Researcher: The target is a (2Fe-2S) ferredoxin domain-containing protein from Candidatus Lokiarchaeota: MAKIDLKICCGMNCLAHGGQELLDLVEDNPKYESFIDLTCVECQNTCGERGYNSPVVVINNQVYSNMTAQHLMKLLDKLINDLVAK

The starting nanobody, numbered sequentially along its chain, is: QVQLVESGGGLVRTGGSLRLSCAASGSSSSIDILKWYRQAPGLQREWIATILDDGGQWYASSVEGRFTGSRENEETVYLYLNNLEPEDTAVYYCEVLFEDDIEYYWGQGTQVTVSS

Predicted complex (target, then binder):
């Protein structure tokens, strides 16, 4: 069964600037457990040089900086709906 | 029924600009998520942008700062391509999900050619 690849930057600065909220949202929601392959990754340089691009996530190799909980849920829910439709 | 048409491609010199459009017809609901991809000959299709109906926008690092998406209305989204380089030569595609749909739709693509 195909899963959505989600990487969340778990560097200290990213977690402090919204990353912890995103991590909790995905880990605490049972509907995501069957569809999301969540990985905690070190800083990917997309947030380090600019300092304020946190939080950064990667969804199926597509990089999203300044991600919010609202936008992450929207993207994940639609990807899950696509997998279920198949 | 649902049709997606990309347009606006063409031949342009290095440093030039183009505006691509992705226009949807036949849907009873508005565009929810739109992604732009491109595919150069012999390469895999590359994601370049995601544009949401609420204003969220993200770009691949290869085009960030040069390409800008803009939602014209519920059925049309533009992609402005600025400071074009020969490596931007590709067929550009939009992929669209409508608000009340679970199925993504693709257009046929529009060719962008950047001469040096």

Modeller: Structures and outcomes here are all computed, so each verdict rests on prediction rather than measurement.

Researcher: What comes of changing the binder's leucine 52 to phenylalanine in CDR2 and leucine 97 to alanine in CDR3?

Modeller: This mutant is predicted to bind far better and becomes the running best. Phe52 keeps leucine's contacts with target His71 and Lys74 and also reaches Leu75, a hydrophobic partner suited to its ring. Ala97 still rests against target Lys78. Binder Asp32 gains packing against both lysines, and the backbone of binder Phe98 now hydrogen-bonds to Lys78. Neither substitution can be credited alone.

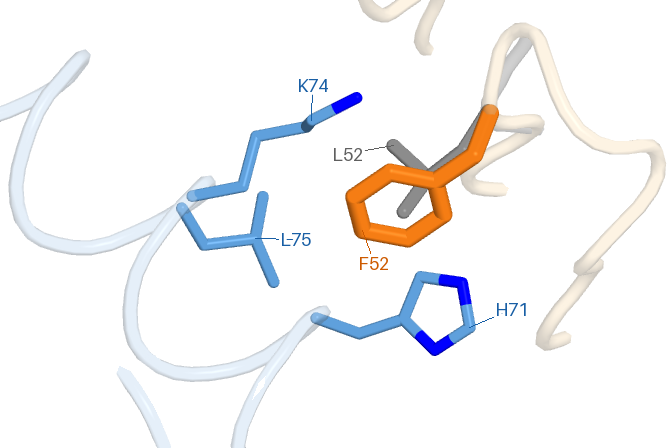
Leucine 52 to phenylalanine beside target His71, Lys74 and Leu75, with the old side chain gray, the new one orange and target residues blue. Here and below, any dashes link polar atoms that lie close in one sampled model; the discussion ignores those that don't recur across predictions.

Researcher: And aspartate 54 to serine, in CDR2?

Modeller: It is expected to reduce affinity sharply. Asp54 lies against target His71 and hydrogen-bonds to it, whereas the serine mutant cannot be placed reliably. The shorter, uncharged side chain may be a poorer partner for the histidine.

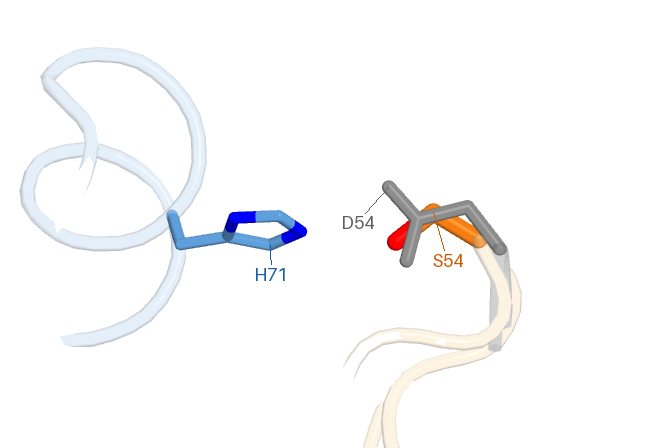
Aspartate 54 to serine, overlaid on the earlier pose beside target His71.

Researcher: What about phenylalanine 52 to tryptophan, with isoleucine 102 to arginine and tyrosine 104 to lysine in CDR3?

Modeller: The modelled interface deteriorates badly, leaving no dependable binding arrangement. In the running best, Phe52 sits against the target helix, Ile102 meets target Asn81 and Ala85, and Tyr104 covers target Lys78, Leu79 and Asp82. Tryptophan may be too bulky, or the new charges may suit this surface poorly.

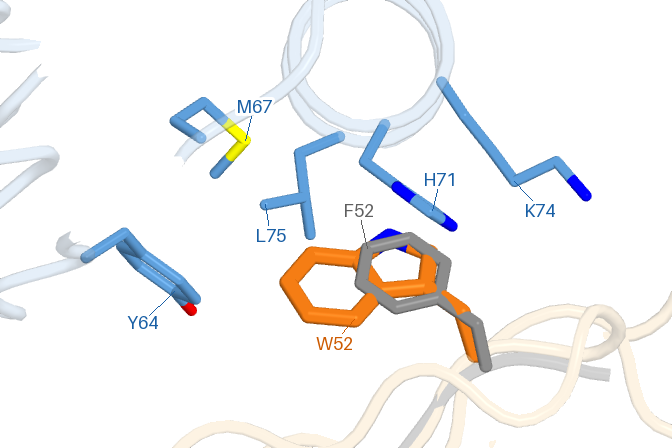
Phenylalanine 52 to tryptophan, overlaid on the earlier pose among target Tyr64, Met67, His71, Lys74 and Leu75.

Researcher: How does aspartate 53 to glutamine fare in CDR2?

Modeller: It is predicted to bind much worse. Asp53 forms a salt bridge with target Lys74, which neutral glutamine cannot reproduce. The mutant's placement is uncertain, but the result suggests that this charge pair matters.

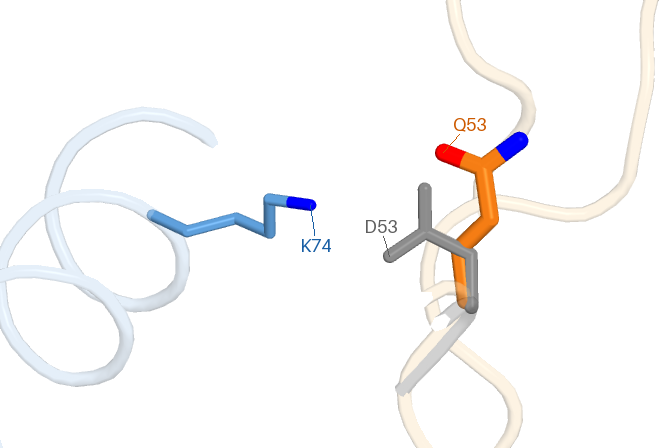
Aspartate 53 to glutamine, overlaid on the earlier pose beside target Lys74.

Researcher: And threonine 50 to serine, in the same loop?

Modeller: A large drop in affinity is expected. Thr50 both hydrogen-bonds to target Tyr64 and presses against it, while serine yields no convincing complex. Since the hydroxyl remains, threonine's methyl group probably supplies packing or holds that hydroxyl in position.

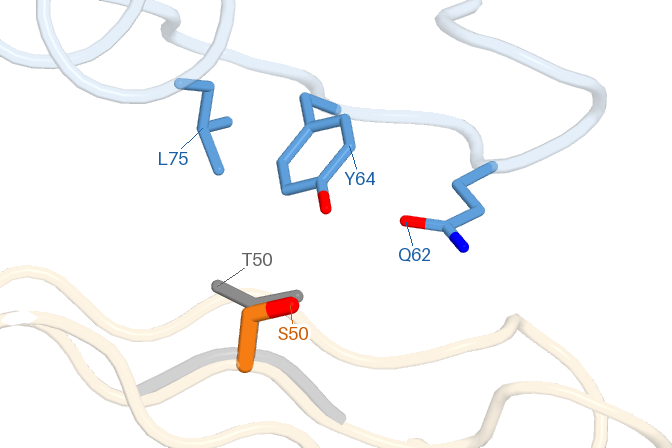
Threonine 50 to serine, overlaid on the earlier pose near target Gln62, Tyr64 and Leu75.

Researcher: In CDR1, what does isoleucine 33 to serine do?

Modeller: The modelled interface deteriorates severely. Ile33 nestles against target Lys74, Leu75 and Lys78, and with serine the binder has no clear position. A small polar residue probably cannot cover the greasy patch offered by a leucine and the carbon stems of lysines.

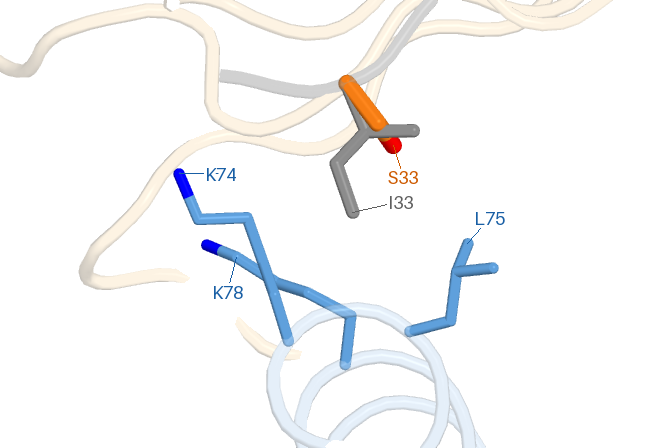
Isoleucine 33 to serine, overlaid on the earlier pose by target Lys74, Leu75 and Lys78.

Researcher: What about tyrosine 104 to tryptophan, in CDR3?

Modeller: This is expected to enhance affinity, and it joins the running best. Trp104 retains tyrosine's contacts with target Lys78, Leu79 and Asp82, extends to Leu75 and hydrogen-bonds to the Lys78 backbone. The indole plausibly helps by covering more hydrophobic surface while offering an NH donor.

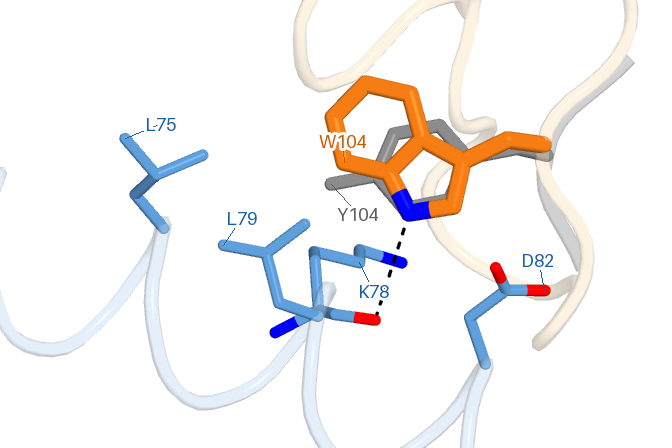
Tyrosine 104 to tryptophan with target Leu75, Lys78, Leu79 and Asp82.

Researcher: Suppose CDR3 then changes phenylalanine 98 to leucine, isoleucine 102 to tyrosine and glutamate 103 to proline?

Modeller: The modelled interface improves, and all three are carried forward. Leu98 preserves the backbone hydrogen bond to target Lys78. Tyr102 stays against target Asn81, trades Ala85 for Val84 and adds a backbone-to-backbone hydrogen bond with Asp82. Pro103 rests on target Ala85, whereas Glu103 only grazed Asp82. Removing a like charge or stiffening the loop could help, though the contributions cannot be separated.

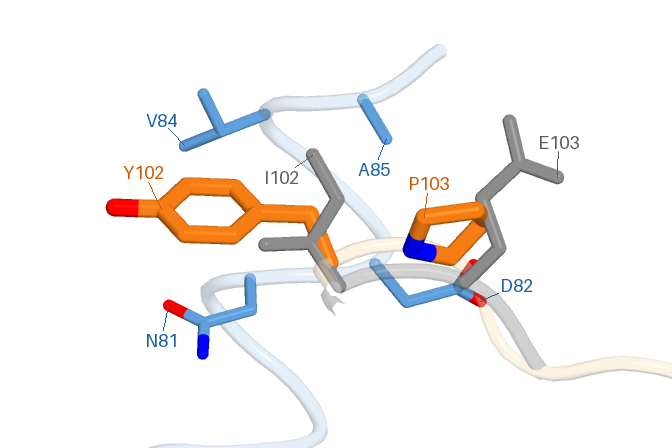
Isoleucine 102 to tyrosine and glutamate 103 to proline with target Asn81, Asp82, Val84 and Ala85.

Researcher: What if aspartate 54 to serine is combined with tyrosine 102 to serine and proline 103 to lysine?

Modeller: That mutant is predicted to bind worse than the running best. Ser54 only brushes target His71, losing the hydrogen bond. Ser102 keeps target Asn81 and the backbone bond with Asp82 but gives up Val84, and Lys103 leaves target Ala85. Binder Trp104 also loses a hydrogen bond from its backbone to target Asp82. The complex still takes shape with Ser54 here, but thinner contact in both loops may explain the decline.

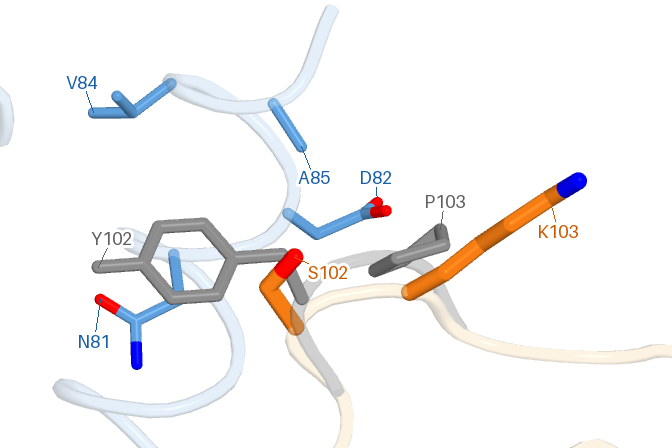
Tyrosine 102 to serine and proline 103 to lysine with target Asn81, Asp82, Val84 and Ala85.

Researcher: And alanine 97 to proline with leucine 98 to isoleucine?

Modeller: Predicted binding is far worse, with no trustworthy pose. In the running best, both positions engage target Lys78, Ala97 by packing and Leu98 through its backbone. Proline and beta-branched isoleucine each restrict the main chain, so either might distort the base of CDR3.

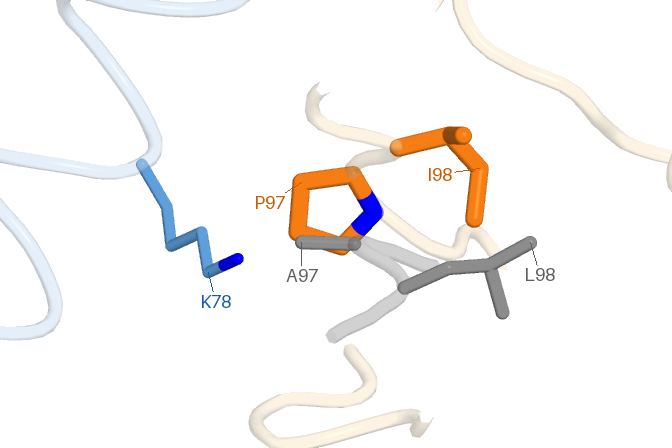
Alanine 97 to proline and leucine 98 to isoleucine, overlaid on the earlier pose beside target Lys78.

Researcher: How about glutamate 99 to lysine, proline 103 to arginine and tryptophan 104 to phenylalanine, all in CDR3?

Modeller: Together they are expected to reduce affinity. Lys99 keeps the backbone bond to target Lys78, and Arg103 still meets target Ala85. Phe104, smaller and without a ring NH, loses target Leu75 and the bond to the Lys78 backbone. Binder Tyr102 shifts from target Val84 to Ala85, while binder Asp101 gains a backbone bond to Lys78. Losing the indole is a plausible cause, as is the added positive charge.

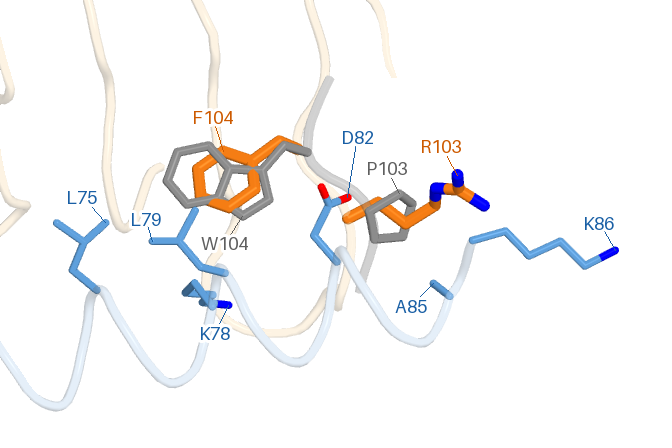
Tryptophan 104 to phenylalanine and proline 103 to arginine with target Leu75, Lys78, Leu79, Asp82, Ala85 and Lys86.

Researcher: What does glutamate 99 to tryptophan do alone?

Modeller: The modelled interface deteriorates. The backbone bond to target Lys78 survives, but binder Tyr102 loses its contact with target Val84 and its backbone bond with Asp82. The substitution may act indirectly, by reshaping the loop.

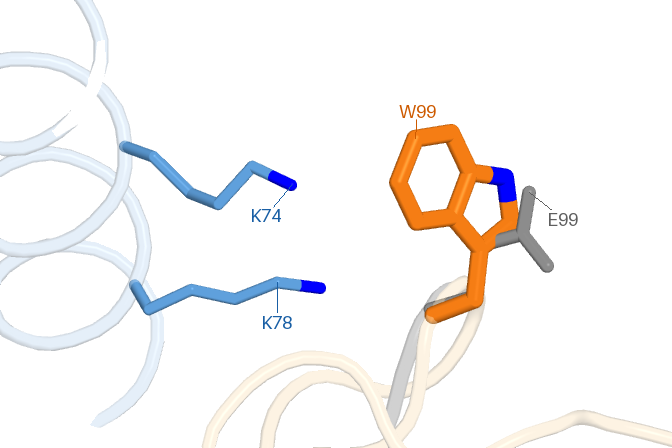
Glutamate 99 to tryptophan near target Lys74 and Lys78.

Researcher: And isoleucine 33 to phenylalanine, phenylalanine 52 to leucine and leucine 98 to glycine, one in each CDR?

Modeller: This mutant is predicted to bind much worse, and its contacts cannot be read reliably. Ile33 and Phe52 share target Lys74 and Leu75 in the running best, so enlarging one and shrinking the other may spoil their fit. Glycine could also loosen the backbone that holds target Lys78.

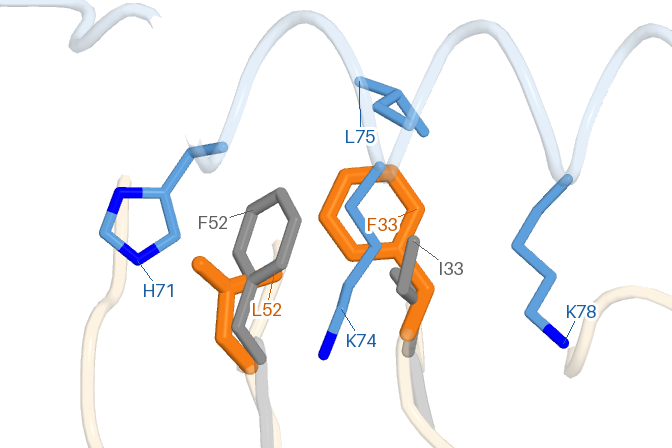
Isoleucine 33 to phenylalanine and phenylalanine 52 to leucine, overlaid on the earlier pose with target His71, Lys74, Leu75 and Lys78.

Researcher: What about leucine 98 to tyrosine by itself?

Modeller: It is expected to reduce affinity greatly. Its backbone still bonds to target Lys78, yet binder Tyr102 loses target Val84 and the backbone bond with Asp82, and binder Pro103 comes off target Ala85. That suggests a shifted loop. The contacts do not reveal why, especially as earlier designs accommodate the similar phenylalanine here.

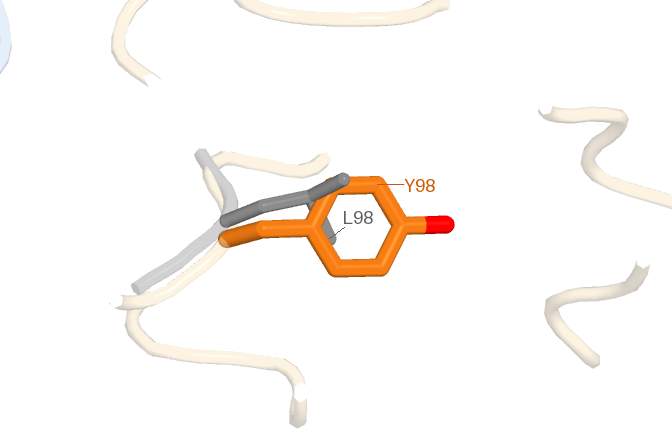
Leucine 98 to tyrosine, with no target residue near enough to draw.

Researcher: What follows from aspartate 32 to glutamate and lysine 35 to alanine in CDR1, plus tyrosine 59 to lysine in CDR2?

Modeller: The modelled interface deteriorates markedly. Glu32 still lies against target Lys74 and Lys78 but loses the salt bridge to Lys74, and Ala35 cannot make lysine's hydrogen bond to target Gln62. Position 59 has no lasting target contact either way. A backbone bond to Lys78 also passes from binder Glu99 to Asp101. The lost CDR1 interactions are likely contributors, though neither is isolated.

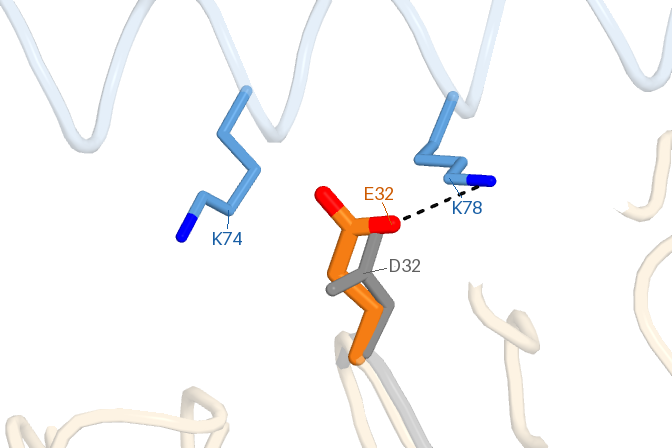
Aspartate 32 to glutamate with target Lys74 and Lys78.

Researcher: And aspartate 32 to isoleucine, with aspartate 100 to serine and tyrosine 102 to phenylalanine in CDR3?

Modeller: The prediction is for far worse binding. Ile32 touches target Lys78 but forfeits the salt bridges to it and Lys74. Position 100 only skims Lys78, before and after. Phe102 keeps target Asn81, swaps Val84 for Ala85 and loses the backbone bond with Asp82. Binder Pro103 leaves Ala85, although binder Asp101 gains a backbone bond to Lys78. Both the missing charge pairs and the rearranged loop could be responsible.

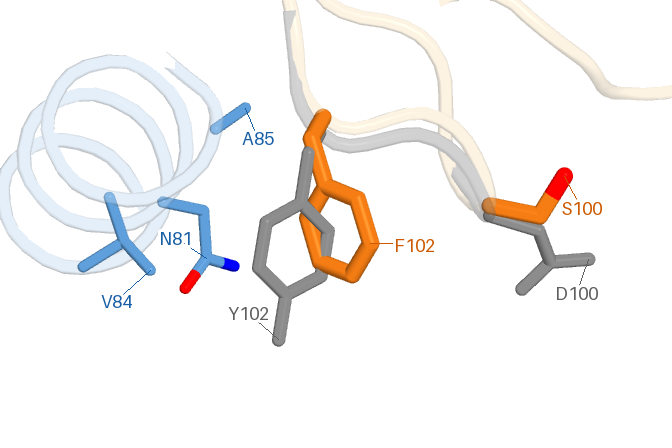
Tyrosine 102 to phenylalanine and aspartate 100 to serine with target Asn81, Val84 and Ala85.

Researcher: Which design is best overall?

Modeller: The one carrying Phe52, Ala97, Leu98, Tyr102, Pro103 and Trp104. It is predicted to bind far better than the starting nanobody, with a confidently modelled interface.

Its sequence is: QVQLVESGGGLVRTGGSLRLSCAASGSSSSIDILKWYRQAPGLQREWIATIFDDGGQWYASSVEGRFTGSRENEETVYLYLNNLEPEDTAVYYCEVALEDDYPWYWGQGTQVTVSS

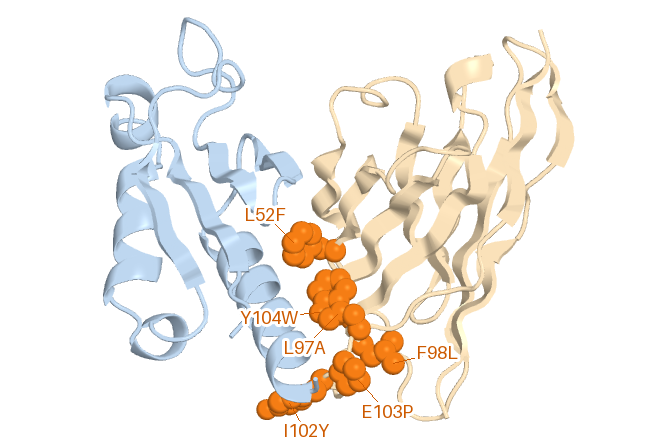
The whole final complex, with the target pale blue, the binder pale orange and side chains that differ from the start as orange spheres.

Researcher: So what does this target want from a binder?

Modeller: The predictions favor hydrophobic cover around target Leu75, from binder Ile33, Phe52 and Trp104, bordered by aspartates: Asp32 and Asp53 for the target's helix lysines, and Asp54 for its His71. Along the target strand from Gln62 to Ser65, they favor keeping the hydrogen bonds and packing of binder Lys35, Tyr37, Trp47, Thr50 and Trp58, though only Thr50 is varied alone. In CDR3, the preferred loop combines small Ala97 with Leu98, Glu99, Tyr102 and Pro103, offering its backbone to target Lys78 and Asp82 while covering Asn81, Val84 and Ala85.

They argue against neutralizing those aspartates, trimming Ile33 or Thr50 to serine, or placing tyrosine at 98 or tryptophan at 99. Even where a residue meets the target through its backbone, its side chain can matter to predicted affinity.